Client: The target is a nuclear pore protein from Hemiselmis andersenii, with this sequence: MCRRHVKFLRAAVKWSQKGGVQGDEGLHLLLAMGHEAAGELALALPHYARSGTDAASSFATALVSNSMRMTTDERELLALRAVFLSLNVGRIDLAEALHKCCCASTQPNLLDAEGVRGNFCRQMLAACRRRAPPLFLMLRSTYHKVHSTEPTLREAVERIGESYFGVAAPRVGSKRAGEASPRGD

The starting minibinder is: DIEELAAESKSLTPEEAYEKLKTHMERRGNYDYAEILELIKEEEPSLVFEALEIYANAVRSEERERR

This is the structural model for those sequences.
């Protein structure tokens, strides 16, 4: 899909948003596929995340295709960012379907379901369904090392806290050294 | 250990589970768990069991990766 078609689709998405909150899910999918075909994954991700739940397989395939030269850690962070982006645009059904597709992916596997990041992802999805603020706070605290060092993921977690649980982002400098170096050994 | 805590919690009251979870977390460091546990006590005491499951899974995952 050429760049002129992408510009047209962007205008159509903006126009469709006047009739709804997120615009047409089908138009978002077309835009995502156009950006991916142009080699612009970063531009495709927001549109994949606003697609319908039926797009989860296409979304995961895009992540696989664009992560083949990444390290395992980089791929898992990419998968987490994609799932949490979908949560943050209000698509929890898509986020859950994407998580399943990421865990099932091969060559490469995007997310080890039993690893630290896989467990964080699965339990965050469950907490969002539960809508219980203490569960989110427990997740943020116990998985701090997963999300605190990568700014995009940290921001996504903060937005999940605000939108699903009504929890304010942590204040800068509010904690002693424990925030930077957990103790308990 | 964490598996003993997780298994034992099924027979505990929320208050008993609260105290055991607090003790176990204290051994691991300076995480600010007190706010979390106070919210559980105020909102829905049974949530302590779900919070314990979150904590247990995190510990299991860390131990798995160290092996």
């Amino acid at each position: 899909m050429c760049r002129r078609h992408v510009k047209f689709l962007r205008a159509a998405v903006k126009w469709s948003q006047k009739g709804g909150v997120q615009g047409d899910e089908g138009l978002h999918l077309l835009l995502a596929m156009g950006h991916e075909a142009a080699g612009e994954l970063a531009l495709a991700l927001p549109h994949y995340a606003r697609s319908g739940t039926d797009a989860a397989s296409s979304f995961a395939t895009a992540l696989v295709s664009n992560s083949m030269r990444m390290t395992t850690d980089e791929r898992e962070l990419l998968a987490l960012r994609a799932v949490f982006l979908s949560l943050n645009v209000g698509r929890i059904d898509l986020a859950e379907a994407l998580h399943k597709c990421c865990c099932a992916s091969t060559q490469p596997n995007l997310l080890d379901a039993e690893g630290v990041r896989g467990n964080f992802c699965r339990q965050m999805l469950a907490a969002c369904r539960r809508r219980a603020p203490p569960l989110f706070l427990m997740l943020r605290s116990t998985y701090h090392k997963v999300h605190s060092t990568e700014p995009t993921l940290r921001e996504a977690v903060e937005r999940i806290g605000e939108s699903y649980f009504g929890v304010a982002a942590p204040r800068v400098g509010s904690k002693r050294a424990g925030e930077a170096s957990p103790r308990g050994d | 250990d964490i598996e003993e805590l997780a298994a034992e919690s099924k027979s505990l009251t929320p208050e008993e589970a609260y105290e055991k979870l607090k003790t176990h977390m204290e051994r691991r460091g300076n995480y600010d768990y007190a706010e979390i546990l106070e919210l559980i006590k105020e909102e829905e005491p049974s949530l302590v069991f779900e919070a314990l499951e979150i904590y247990a899974n995190a510990v299991r995952s860390e131990e798995r990766e160290r092996r």

Consultant: Every structure and binding outcome here is computed rather than measured.

Client: What is the expected binding outcome of E43R in the binder?

Consultant: Probably weaker binding than the start, which remains the running best. In helix 3, E43 only grazes target P133 and P134, whereas arginine hydrogen-bonds to the backbone of target R131. The pose shifts, however, and although other contacts form, binder M25 and I36 lose their packing on target M138 and L137, respectively. The rearrangement may cost more than the new bond provides.

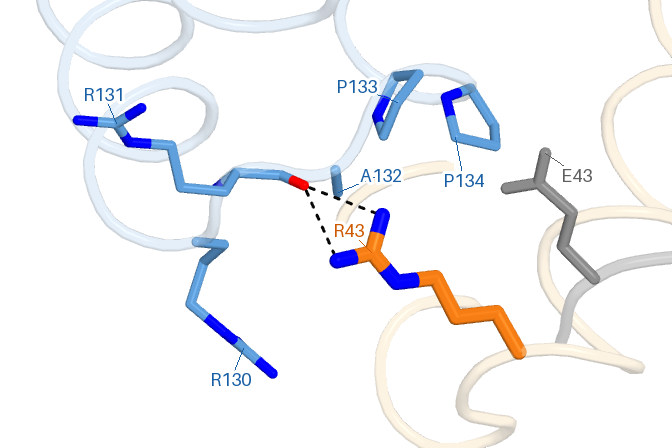
E43R beside target R131, P133 and P134, with the old side chain gray, the new one orange and target residues blue. In every panel, a dashed line is a polar contact in that particular model; the discussion ignores those that don't recur across predictions.

Client: Does the E38D variant gain or lose affinity relative to the running best?

Consultant: It loses predicted affinity. Neither acid at this helix 3 position keeps contact with the target. Elsewhere, binder E53 gains a salt bridge to target R122, while packing on target M138, Q123 and V116 thins. These contacts don't clearly explain the loss.

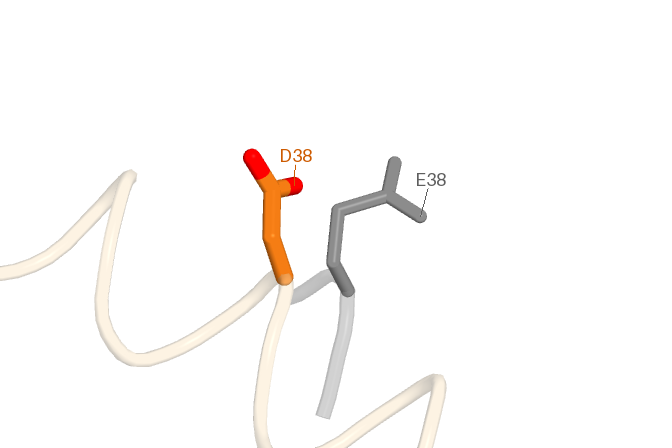
E38D, with the old binder laid onto the new pose and no target residue near enough to draw.

Client: Up, down or flat: binding after E53D with S61I?

Consultant: About flat in the prediction, so neither is kept. Both sit in helix 4. E53 only brushes target Q123, while D53 hydrogen-bonds to it and pairs with target R122. I61 gives up serine's hydrogen bond to target N119, stays against V116 and adds Y143. The pose shifts, and the gains and losses may cancel.

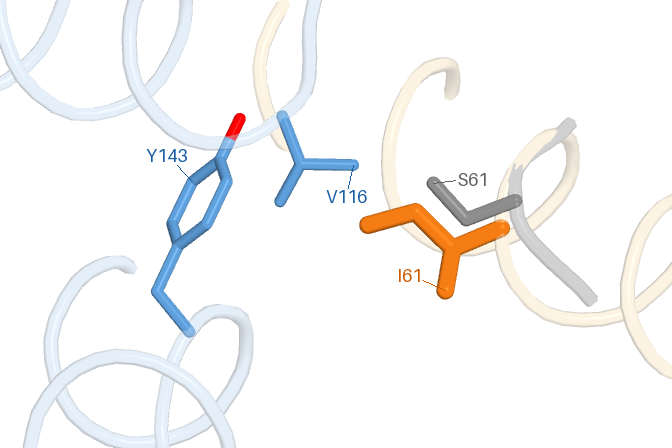
S61I near target V116 and Y143, with the old binder laid onto the new pose.

Client: What does E44I do to the strength of the complex?

Consultant: It greatly weakens the modelled complex, leaving no reliable binding arrangement. Binder E44 lies in a loop, just within reach of target R130. Isoleucine removes a negative charge near that arginine and puts a greasy group in a polar setting, either of which could hurt.

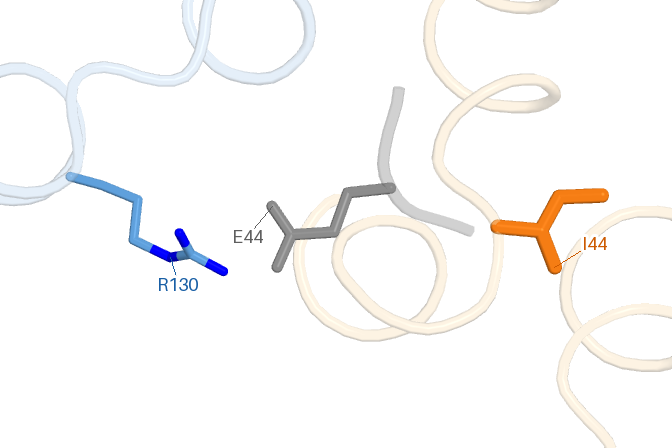
E44I near target R130, with the variant laid onto the earlier design's pose.

Client: What outcome is expected from L21M with E65P?

Consultant: Probably much weaker binding, and the binder can't be placed with confidence. L21, in helix 2, skims target M138, while E65, in helix 4, rests on target V116. Proline lacks the backbone hydrogen-bond donor that a helix uses, making it a plausible culprit, but the two substitutions aren't separated.

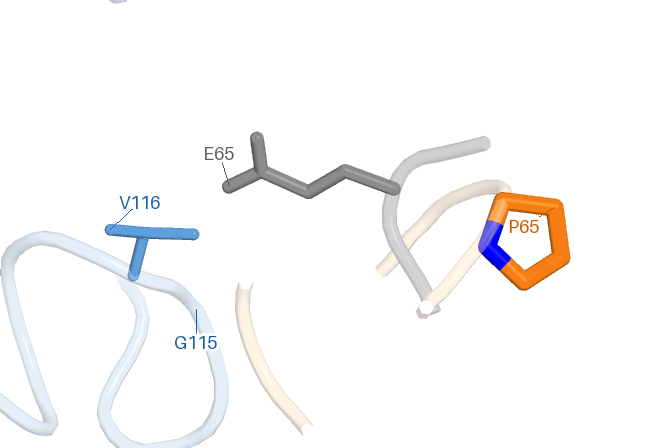
E65P near target G115 and V116, with the variant laid onto the earlier design's pose.

Client: Does E50D gain or lose affinity against the running best?

Consultant: It is predicted to lose affinity. In helix 4, both acids form a salt bridge with target R130 and lie against L135. However, binder M25 loses its packing on target M138, and binder N57 on target Q123. Aspartate is one carbon shorter, so holding the bridge may compromise the fit elsewhere.

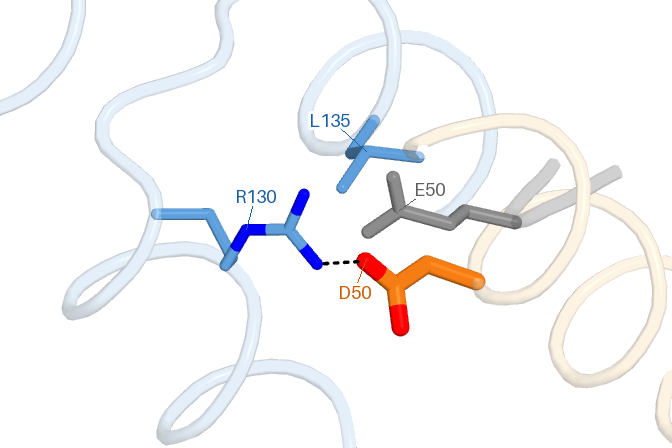
E50D beside target R130 and L135.

Client: Is binding up, down or flat after I36E?

Consultant: Far down, by prediction, with no dependable pose. I36, in helix 3, nestles against target L137 and M138. Glutamate would bring a charge onto that nonpolar surface, probably paying to shed water with no partner to compensate.

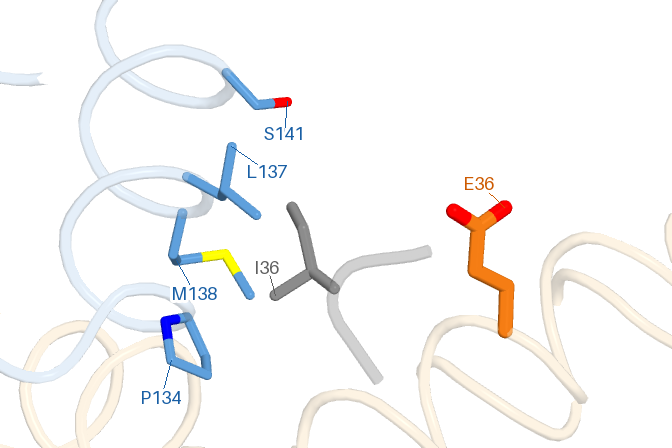
I36E near target L137 and M138, with the variant laid onto the earlier design's pose.

Client: What do T23A and I40V together do to the complex?

Consultant: They strengthen it in the model, and this variant becomes the running best. Position 23, in helix 2, has no lasting target contact either way. In helix 3, I40 meets target P134, while the smaller valine meets both P134 and L135. Binder L37 also reaches target M138 as binder A51 leaves it, and binder E53 pairs with target R122. Valine may let the helix settle better, though neither substitution can take sole credit.

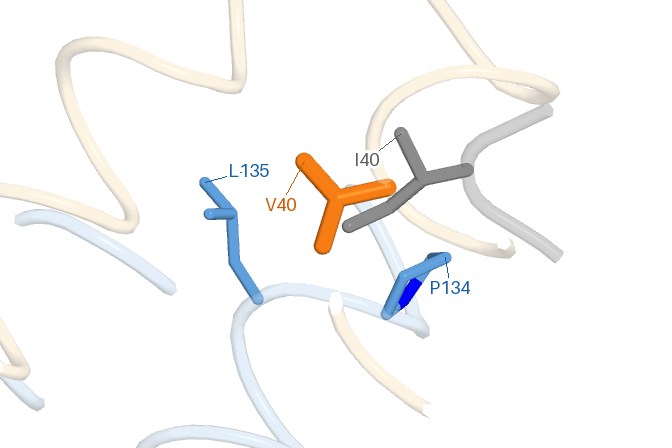
I40V beside target P134 and L135.

Client: What should I expect from N57M?

Consultant: Improved predicted binding, so it is carried forward. In the running best, this helix 4 asparagine only brushes target N119, R122, Q123 and Y143. Methionine packs against target V116, N119 and Y143. Its longer, flexible, nonpolar chain seems to fill space that asparagine leaves open.

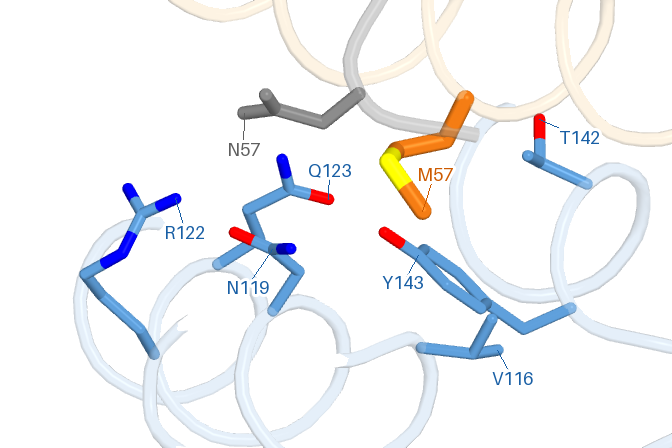
N57M among target V116, N119, R122, Q123 and Y143.

Client: Does the variant with E53Q and Y55W gain or lose affinity?

Consultant: It loses a great deal of computed affinity. Both sit in helix 4. Neutral Q53 gives up the salt bridge to target R122 and merely grazes Q123. W55 presses on target M138, which tyrosine hardly reaches, and the pose shifts. The lost charge, the added bulk or both could be responsible.

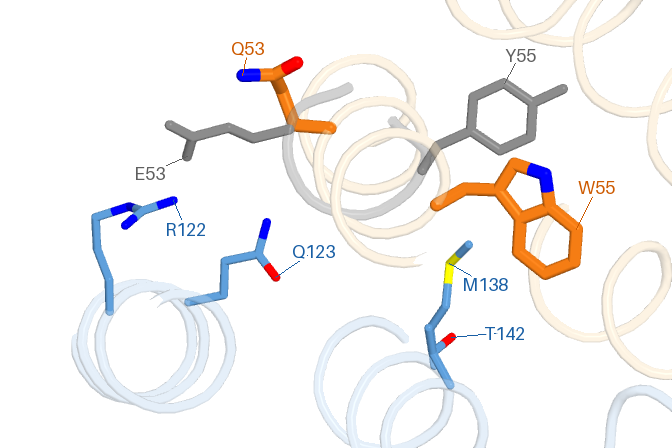
E53Q and Y55W with target R122, Q123, M138 and T142.

Client: Up, down or flat after E50V with A51I?

Consultant: Sharply down in the prediction, with no trustworthy placement. In helix 4, E50 pairs with target R130 and lies against L135, while A51 tucks against target M138. Valine cannot form the salt bridge, and isoleucine may crowd a spot that suits alanine. Their separate effects are unknown.

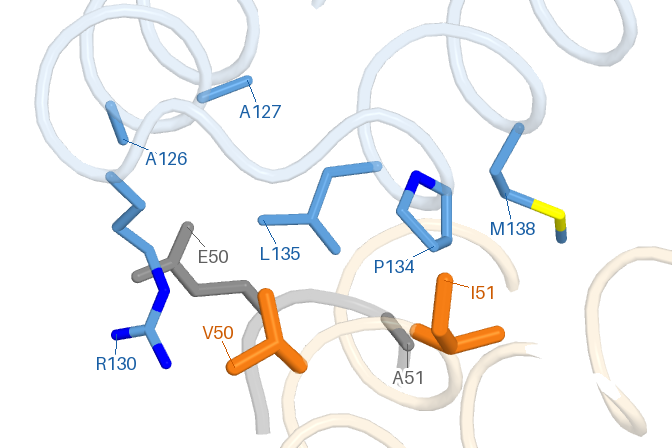
E50V and A51I near target R130, L135 and M138.

Client: How does L47E affect the strength of the complex?

Consultant: It is expected to weaken it greatly. L47, in helix 4, leans on target R130. Glutamate might seem a natural partner for arginine, yet it forms no salt bridge and only skims target A132 and L135. Binder Y33 also loses its hydrogen bond to target T142. This position appears to need nonpolar packing.

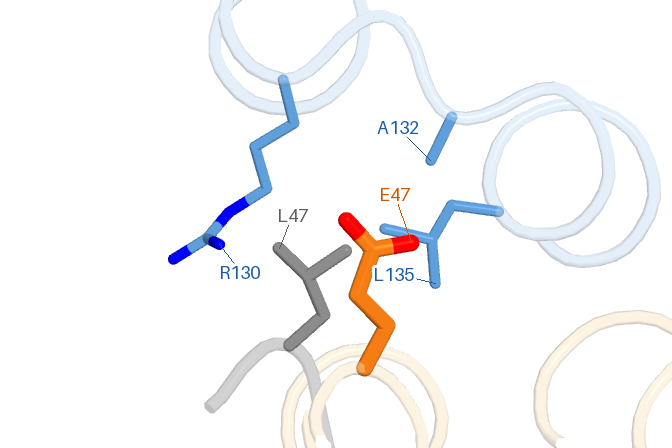
L47E beside target R130, A132 and L135.

Client: What is the likely outcome of A58L?

Consultant: Better predicted binding, and it joins the running best. Alanine in helix 4 sits against target T142, which leucine scarcely contacts, so direct packing doesn't explain the gain. Binder Y33, however, adds hydrogen bonds to target S141 and the T142 backbone. The larger residue may help indirectly by positioning that tyrosine.

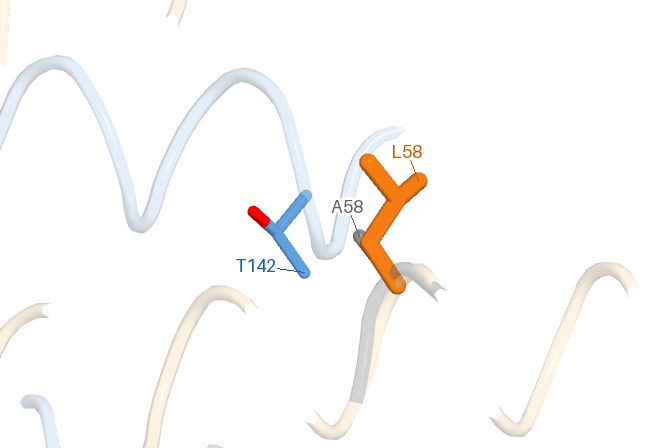
A58L beside target T142.

Client: Does Y33M gain or lose affinity relative to the running best?

Consultant: It loses heavily in predicted affinity. Y33, in helix 3, lies against target M138 and S141 and hydrogen-bonds to S141 and T142, including the latter's backbone. Methionine keeps only the M138 contact, suggesting that a nonpolar chain cannot replace the ring and its hydroxyl.

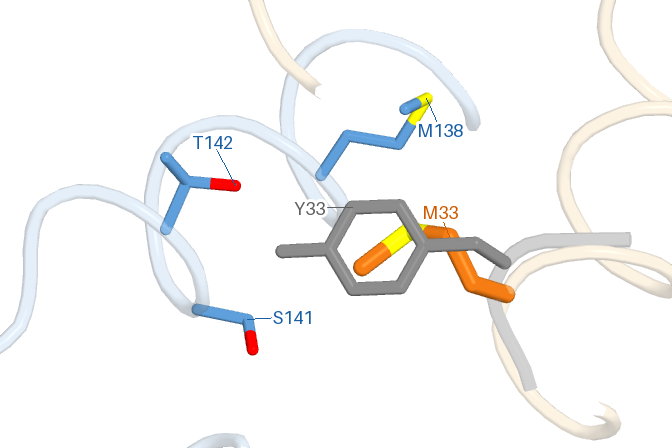
Y33M beside target M138, S141 and T142.

Client: Is binding up, down or flat with L37D and E44Q?

Consultant: Far down in the model, and no convincing pose emerges. L37, in helix 3, lightly touches target M138, so aspartate would put charge near a nonpolar patch. Binder loop residue E44 now has a salt bridge to target R130, which glutamine cannot keep. That fits the E44I result, though either substitution could contribute here.

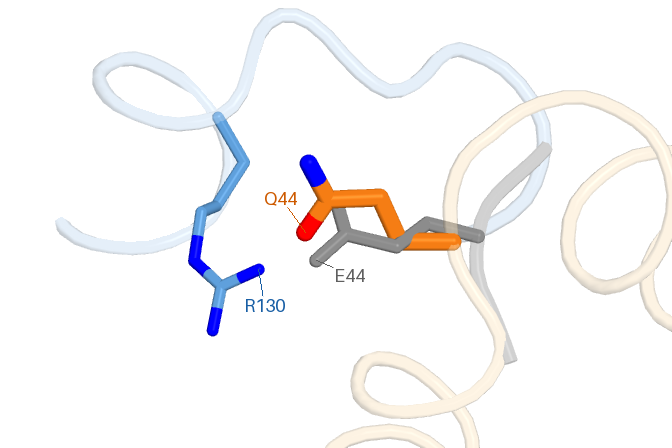
E44Q near target R130, with the variant laid onto the earlier design's pose.

Client: Which design is best overall?

Consultant: The one carrying T23A, I40V, N57M and A58L. It has a confidently modelled interface and far better predicted binding than the start. Its sequence is: DIEELAAESKSLTPEEAYEKLKAHMERRGNYDYAEILELVKEEEPSLVFEALEIYAMLVRSEERERR

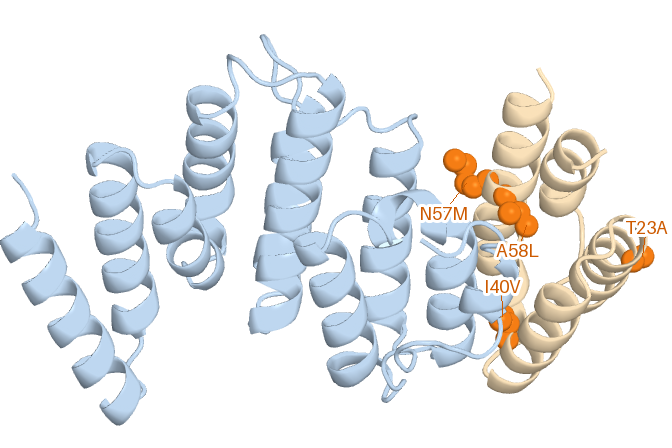
The final complex, with the target pale blue, the binder pale orange and side chains that differ from the start as orange spheres.

Client: What does this target want from a binder?

Consultant: The predictions favor a nonpolar center on binder helices 3 and 4. Binder I36, L39, V40, a small A51 and I54 cover the target patch formed by P134, L135, M138 and L139. Methionine at binder position 57 extends the packing to target V116 and Y143. Tyrosine at 33 supplies hydrogen bonds to target S141 and T142, perhaps helped by leucine at 58.

Around that center, they favor acids facing the target's positive charges: binder E44 and E50 at target R130, E53 at target R122, and E65 at target K145. Glutamate does better than aspartate at binder position 50, while position 47 favors leucine over another acid.

They argue against putting charge into the nonpolar contacts or swapping tyrosine 33 for methionine. Less certainly, since most of that evidence comes from paired substitutions, they discourage neutralizing the surrounding acids, adding bulk at binder positions 51 or 55, and placing proline in helix 4.